# Interface mutations in a minibinder against a dinitrogenase iron-molybdenum cofactor biosynthesis protein

The starting design was a 63-residue minibinder that laid its second and third helices against a bacterial dinitrogenase iron-molybdenum cofactor biosynthesis protein. All structures and binding changes described here were computed, not measured.

Target sequence: MKIAISAEGNNIEARVDPRFGRCEYFAITSEDKDQWEHISNPGASAGGGAGIHTAQELVNRKVEYVLTGRIGPNAMDVLQAAGIKVYTGASGTVREAFEQYKNGLLTQSSTANASPHEGMGRGRK

Starting design: MTFDSSSPRDRRRFRRYAKRQWEERKRRGRKFSEFQEILFRVFLKAVERGEADEETLELILNA

The predicted pose of the binder on its target:
Amino acid sequence: MKIAISAEGNNIEARVDPRFGRCEYFAITSEDKDQWEHISNPGASAGGGAGIHTAQELVNRKVEYVLTGRIGPNAMDVLQAAGIKVYTGASGTVREAFEQYKNGLLTQSSTANASPHEGMGRGRK
Amino acid sequence: MTFDSSSPRDRRRFRRYAKRQWEERKRRGRKFSEFQEILFRVFLKAVERGEADEETLELILNA
Repeated sequence: MKIAISAEGNNIEARVDPRFGRCEYFAITSEDKDQWEHISNPGASAGGGAGIHTAQELVNRKVEYVLTGRIGPNAMDVLQAAGIKVYTGASGTVREAFEQYKNGLLTQSSTANASPHEGMGRGRK
Repeated sequence: MTFDSSSPRDRRRFRRYAKRQWEERKRRGRKFSEFQEILFRVFLKAVERGEADEETLELILNA
């Protein structure tokens, strides 16, 4: 099972980047290996279609789960179409967000109705 | 194709061009998956916002 976390840096002590499409990095771990890979997000520097570039990269890497702060409805639609499950509202460091996920403290977002104007997930979660 | 993403005319022209490329590949027998259909829909919205480029179109057409 492969999990990607949006990050502001290329290490597990970096802060979660709240933005899915234009985050600087993804931290990727395999649950059964407890090892981390860090990649630059191709969507961060895309002239257009950041969410598209980002989602395609995660699909190519066979990611199954995403932890992030905020995601728009079009990016959510893309990830859901690829069978990728999304947890919004992740915060703190990459390591802390992963621990929260492992401890069942994050809730999978079932809503593709997060507004583009909202941008920051659901503050009332 | 050279285009200015801040120009509404160029955005409309690029959107039409992208749709032609997509439909032509379908006419030639290309089968796009449900995932690729969603990617294209998201791309077209990005074009309307001036956030699209030809590199993104190539990604979608070759995905």

On binder helix 2, F35, I38, L39 and V42 covered a largely nonpolar patch formed by target I52, V59, N74, V78, A81 and A82. Binder E51, in the following loop, made a backbone hydrogen bond with target G49. On helix 3, binder E55, T56 and L59 gathered around target H53. Each design was made from, and compared with, the best one so far, called the baseline.

## 1. F35D and E55D

Binder F35, which lay against target V59, V78, A81 and A82, and binder E55, which touched target H53, both became aspartate. The pair was expected to lower affinity for the target. No reliable binding pose emerged. A charge in the nonpolar patch was a plausible cause, but the two mutations were not separated.

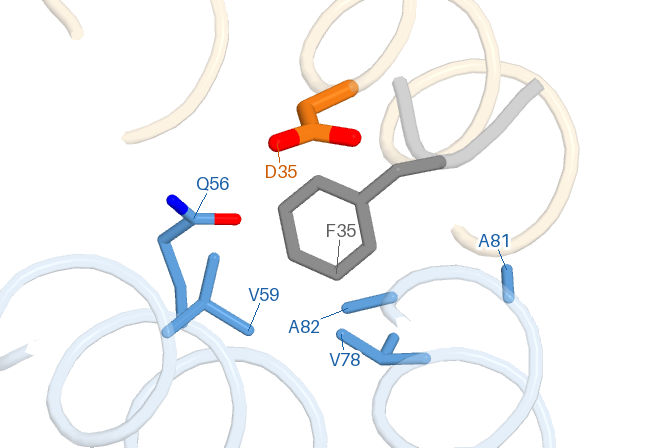
Binder F35D with target Q56, V59, V78, A81 and A82, showing the old side chain in gray, the new in orange and target residues in blue. Throughout, dashed lines are the polar contacts of just the one model drawn; a bond that most other predictions lack is treated as absent in the text.

## 2. L59I

Binder L59, resting on target H53 and Q56, became isoleucine. Predicted affinity after L59I was reduced. The binder could not be placed with confidence. Isoleucine branches closer to the backbone than leucine, which may have suited this helical site less well.

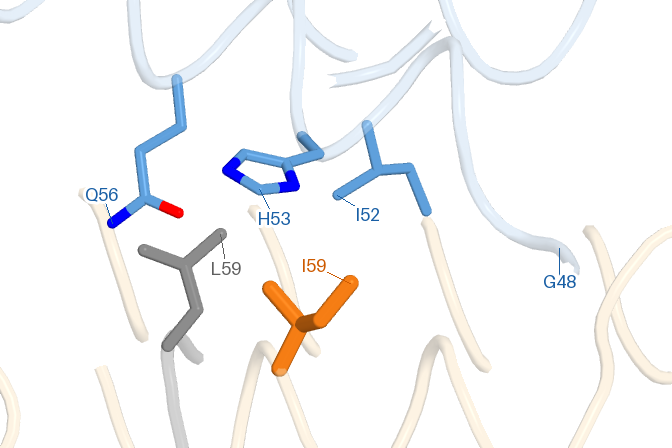
Binder L59I with target G48, I52, H53 and Q56.

## 3. F35Y

F35Y added a hydroxyl to the binder ring that contacted target V59, V78, A81 and A82. Placed in the baseline, it gave a large favorable shift in predicted binding and was carried forward. Tyrosine kept those contacts and hydrogen-bonded to target Q56, while binder L59 gained contact with target I52. The hydroxyl probably engaged the polar rim of the patch while the ring still covered its nonpolar center.

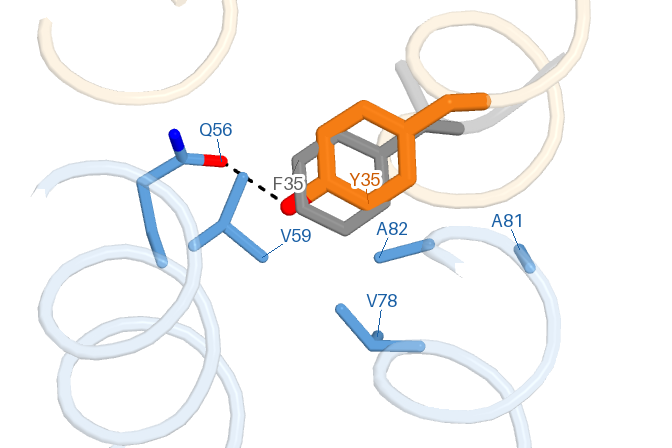
Binder F35Y with target Q56, V59, V78, A81 and A82.

## 4. E51D

Binder E51, bonded backbone to backbone with target G49, was shortened to aspartate. E51D was expected to leave affinity about the same, and the baseline stood. Aspartate kept that bond and added another to the G49 backbone, without evident benefit. An interaction made through the main chain may have been indifferent to side-chain length.

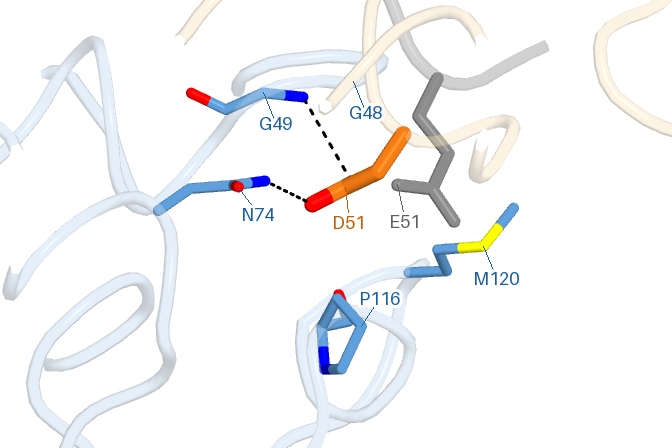
Binder E51D with target G48, G49, N74, P116 and M120.

## 5. V42E

Binder V42, which in the baseline touched target I52, N74, D77 and V78, became glutamate. Modelled affinity after V42E fell. Glutamate still reached target I52, N74 and V78, and binder I60 gained contact with I52, but the new carboxylate sat near target D77. Repulsion between the two acids was a likely cost.

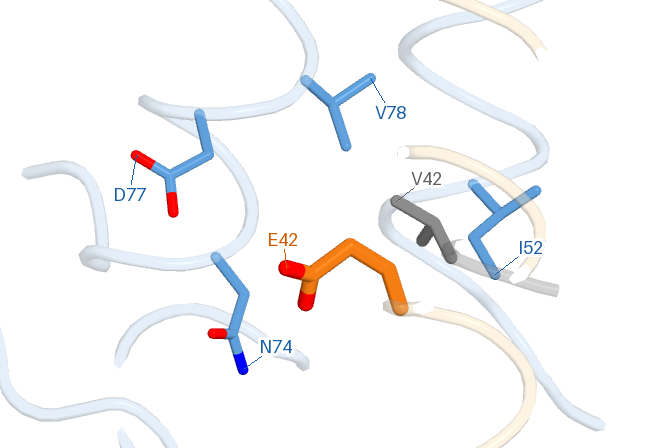
Binder V42E with target I52, N74, D77 and V78.

## 6. A52K

Binder A52, a loop residue that only grazed target G48 and G49, became lysine. In the baseline, A52K shifted predicted binding sharply for the worse. Lysine found no lasting partner, and the binder lost both the E51 backbone bond to target G49 and the L59 contact with target I52. The loop probably needed a small residue here to lie close to the target.

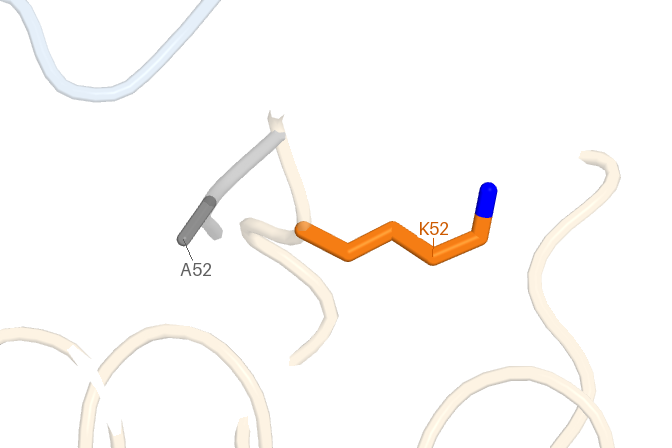
Binder A52K, with the old binder laid onto the new pose and no target residue near enough to draw.

## 7. L39G

L39G removed the binder side chain that leaned on target V78. It was expected to lower affinity greatly. No dependable pose was obtained. Glycine offers no nonpolar side chain and tends to destabilize helices, so both the contact and helix 2 itself may have suffered.

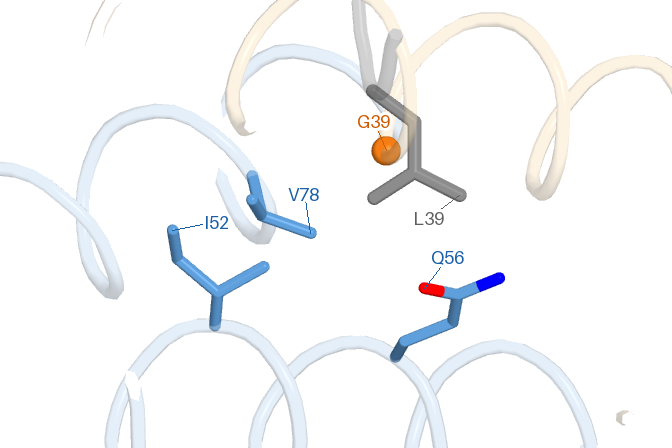
Binder L39G with target I52, Q56 and V78.

## 8. V42E and E55Q

Binder V42, against target I52, N74, D77 and V78, became glutamate, and binder E55, lightly touching target H53, became glutamine. Computed affinity after the pair was reduced. Binder Q55 settled against target H53 and binder I60 against target I52, but E42 kept only its V78 contact and again lay near D77. Removing an acid elsewhere apparently did not offset that repulsion.

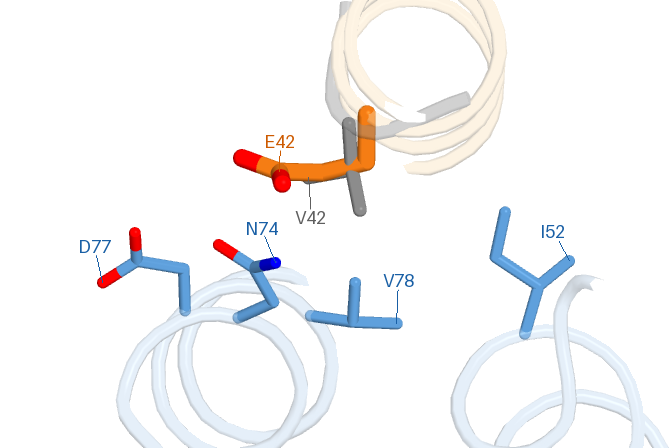
Binder V42E with target I52, N74, D77 and V78.

## 9. S6D

Binder S6, in the N-terminal loop and without a regular target partner, became aspartate. Added to the baseline, S6D shifted predicted binding favorably and was retained. Aspartate likewise made no persistent contact in this design, so the contacts did not explain the gain.

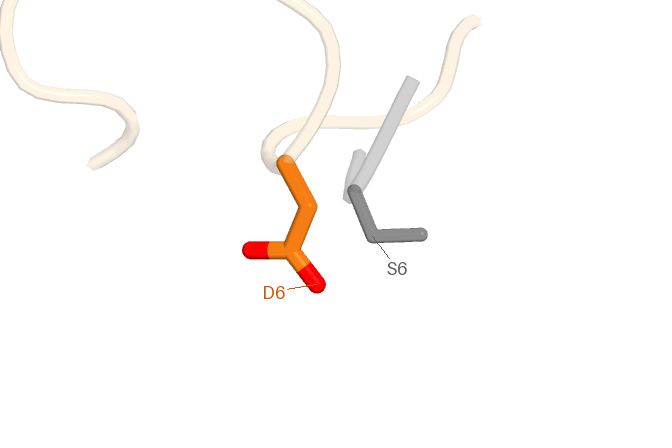
Binder S6D, with no target residue near enough to draw.

## 10. R15M

Binder R15, on helix 1 and making no consistent target contact, became methionine. R15M was expected to lower affinity. Methionine also stayed off the target, yet the interface rearranged. Binder R49 and E51 lost hydrogen bonds to target N74, and binder V42 left target D77, while binder L39 reached target I52 and E51 reached target G121 and R122. The effect was presumably indirect.

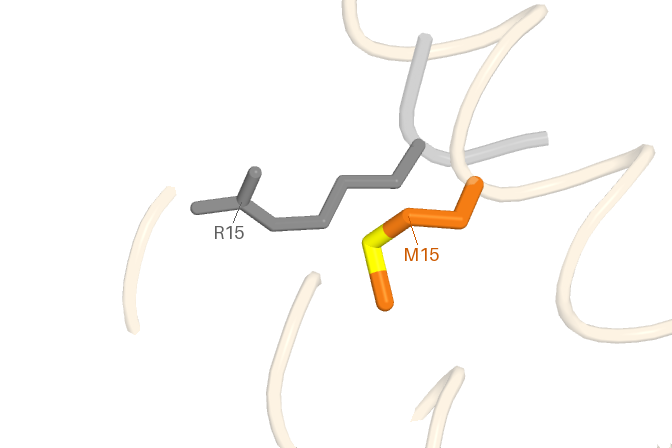
Binder R15M, with no target residue near enough to draw.

## 11. Y35F

Binder Y35, hydrogen-bonded to target Q56 at the edge of the nonpolar patch, reverted to phenylalanine. Predicted affinity after Y35F was much reduced. The ring still covered target V59, V78, A81 and A82, but the Q56 bond disappeared, as did the contact of binder L59 with target I52. This mirrored design 3 and supported a role for the hydroxyl.

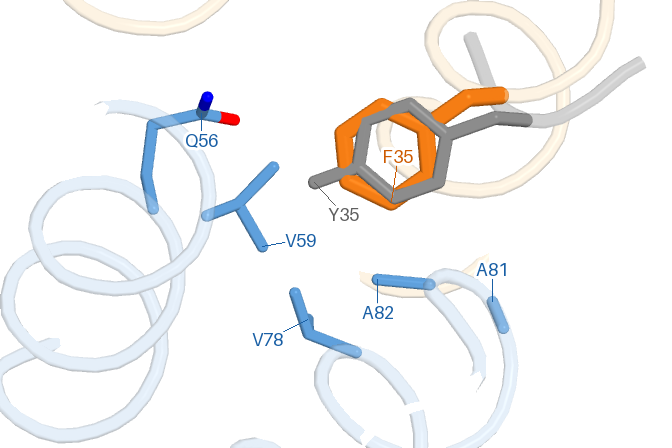
Binder Y35F with target Q56, V59, V78, A81 and A82.

## 12. K45Y and A63V

Binder K45, salt-bridged to target D77, became tyrosine, and binder A63, which brushed target Q56, became valine. Together they caused a large unfavorable shift in modelled binding. The pose became uncertain. Tyrosine cannot replace a salt bridge, which offered one explanation, although A63V could also have contributed.

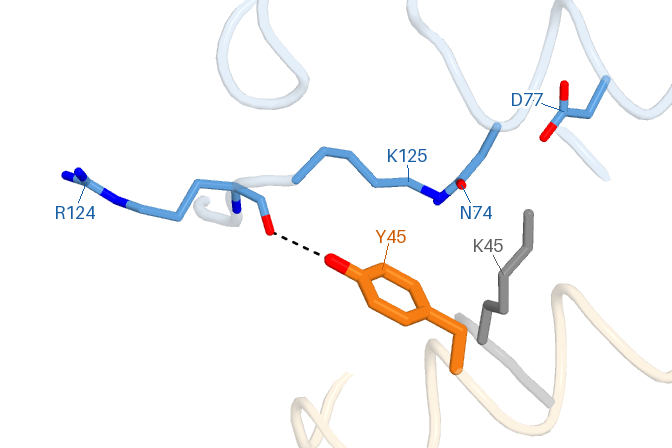
Binder K45Y with target N74, D77, R124 and K125.

## 13. Y35W

Binder Y35, bonded to target Q56 and covering V59, V78, A81 and A82, became tryptophan. Y35W was expected to lower affinity. Tryptophan touched the same residues and also hydrogen-bonded to Q56, so the contacts alone did not account for the loss. The larger ring may have fitted less well or made the bond with poorer geometry.

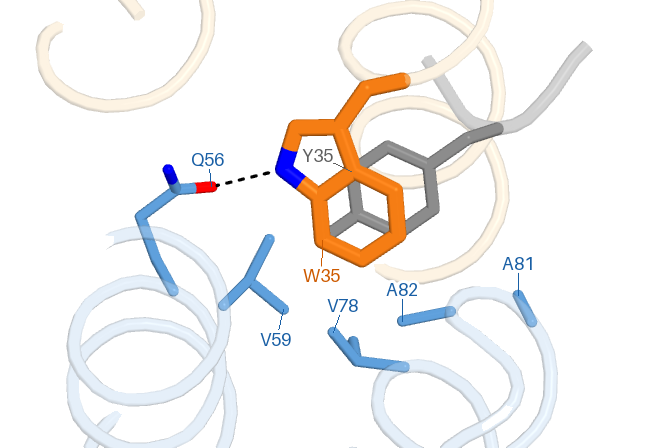
Binder Y35W with target Q56, V59, V78, A81 and A82.

## 14. R49Q

Binder R49, hydrogen-bonded to target N74 from the end of helix 2, became glutamine. Predicted affinity after R49Q improved, and this design became the baseline. Glutamine kept the bond and lay against target P116. Binder E51 gained contact with target H117, while binder V42 lost that with target D77. The shorter, neutral side chain may have let the target's P116 loop approach more closely.

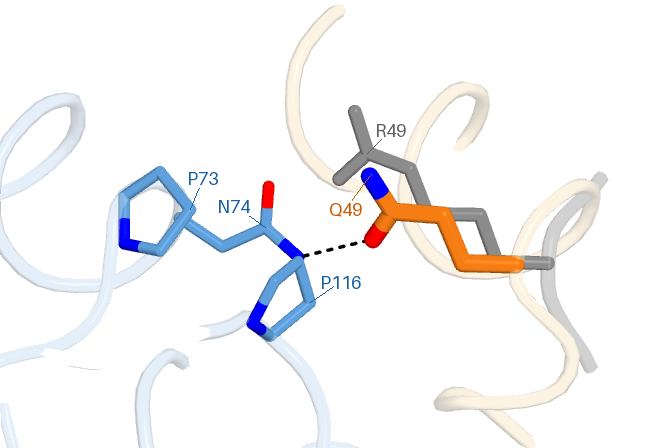
Binder R49Q with target P73, N74 and P116.

## 15. D53E and E54F

Binder D53, hydrogen-bonded to the backbone of target G48, became glutamate, and binder E54, which had no stable target partner, became phenylalanine. In the baseline, the pair shifted computed binding unfavorably. The longer acid moved its bond to target G47, and phenylalanine found nothing lasting to touch on the target. Either the displaced bond or the unpartnered ring could have been responsible.

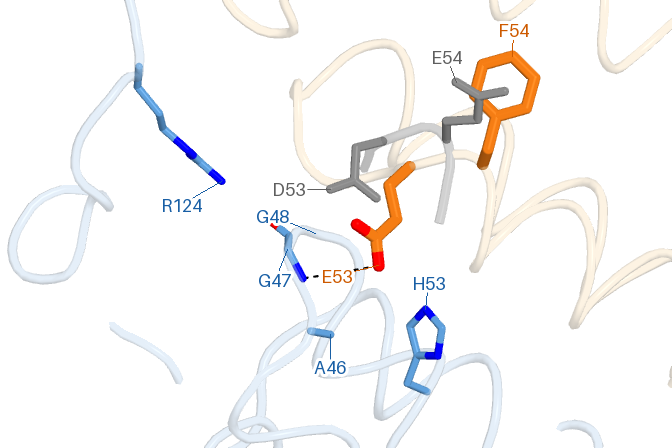
Binder D53E and E54F with target A46, G47, G48, H53 and R124.

## 16. T56M

Binder T56, which touched target I52 and hydrogen-bonded to target H53 and the G48 backbone, became methionine. T56M was expected to lower affinity. Methionine contacted target G49, I52 and H53 but made neither hydrogen bond, and binder L59 lost target I52. Extra nonpolar bulk seemed a poor exchange for the threonine hydroxyl.

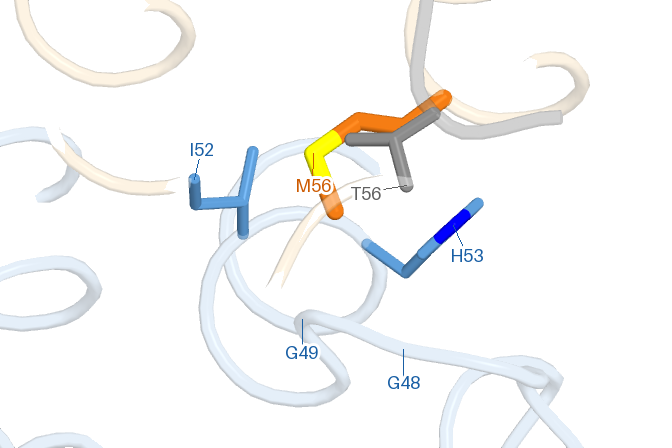
Binder T56M with target G48, G49, I52 and H53.

## 17. K45N and T56Y

Binder K45, paired with target N74 and D77, became asparagine, and binder T56, bonded to target G48 and H53, became tyrosine. Predicted affinity after the pair dropped steeply. No trustworthy pose remained. Loss of the salt bridge and crowding by the large ring were both plausible, but their shares could not be assigned.

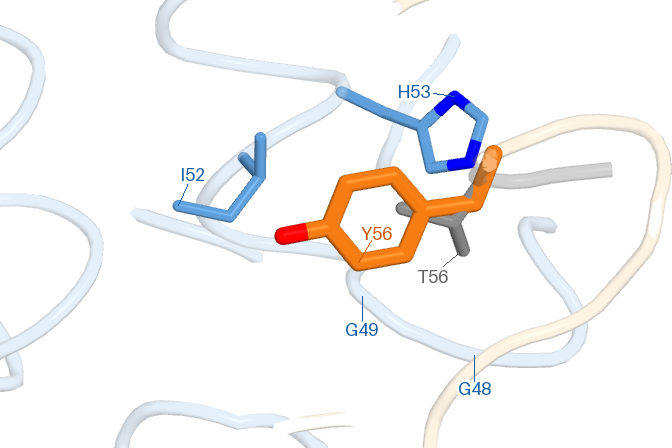
Binder T56Y with target G48, G49, I52 and H53.

## 18. E51D and I60V

Binder E51, now bonded to target G49 and H117 and touching P116, became aspartate, and binder I60, in marginal contact with target I52, became valine. The pair shifted predicted binding favorably, and both were kept. Aspartate held the backbone bond, added another to the G49 backbone, and exchanged P116 and H117 for target M120. Valine still only skimmed I52. E51D alone had been neutral in an earlier baseline, so the gain could have come from I60V, the combination or the changed surroundings.

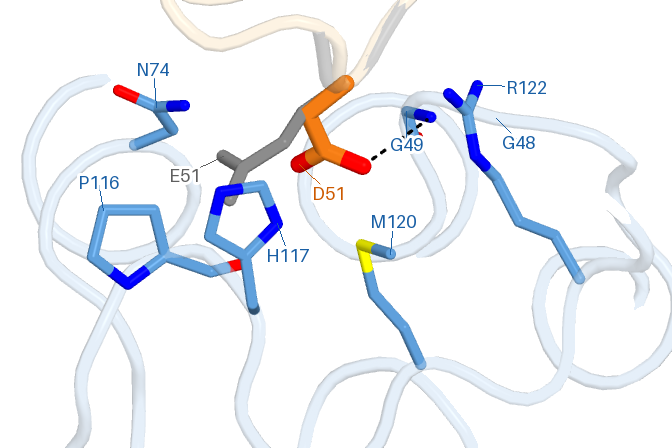
Binder E51D with target G48, G49, N74, P116, H117, M120 and R122.

## 19. Q49Y

Binder Q49, which hydrogen-bonded to target N74, touched P116 and bonded through its backbone to H117, became tyrosine. Q49Y was expected to lower affinity. Only the P116 contact survived. Arginine and glutamine had both bonded to N74, suggesting that this position needed a flexible polar partner for it.

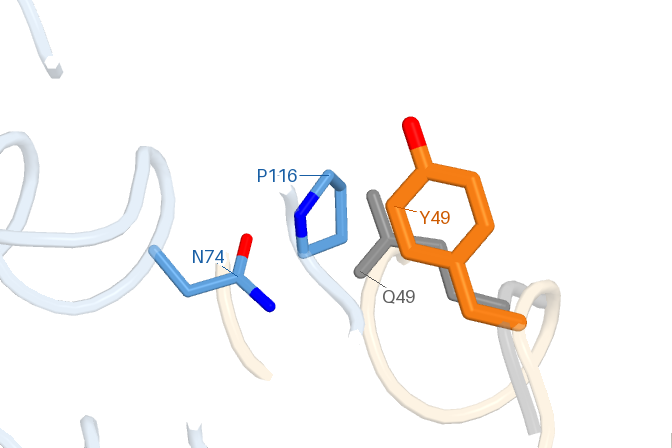
Binder Q49Y with target N74 and P116.

## The final design and what the target favors

Design 18 was the best overall. It carried S6D, F35Y, R49Q, E51D and I60V, had a confidently modelled interface, and was predicted to bind far better than the starting design.

Final design: MTFDSDSPRDRRRFRRYAKRQWEERKRRGRKFSEYQEILFRVFLKAVEQGDADEETLELVLNA

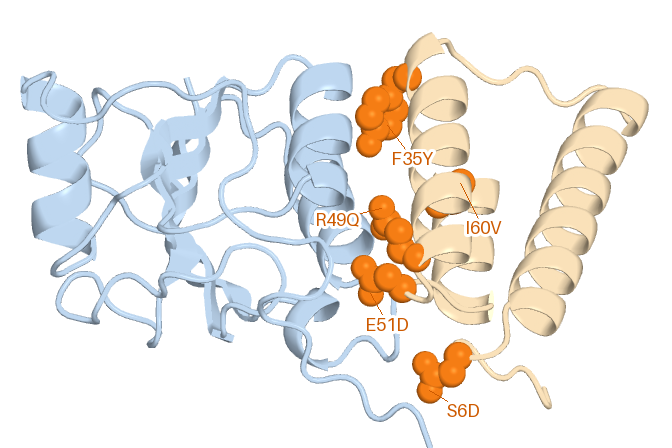
The final complex, with the target in pale blue, the binder in pale orange and side chains that differ from the start as orange spheres.

The predictions favored a nonpolar face on binder helix 2, with I38, L39 and V42 covering target I52, V78 and A81. At binder position 35 they preferred tyrosine, which combined nonpolar contact with a hydrogen bond to target Q56, over both phenylalanine and tryptophan. On helix 3, leucine was preferred to isoleucine at position 59.

Around this core, the favored designs used closely matched polar residues: binder K45 for target D77, binder Q49 for target N74, and the small hydroxyl-bearing binder T56 for target G48 and H53. A compact binder loop of D51, A52 and D53 followed the target backbone at G48 and G49. Binder D6 formed a salt bridge with target R124 in the final complex, although that contact was not seen when S6D was introduced.

The predictions argued against an acid at binder position 42 beside target D77, glycine at binder position 39, a long charged side chain at 52, and bulky replacements that give up the hydrogen bonds at 49 or 56.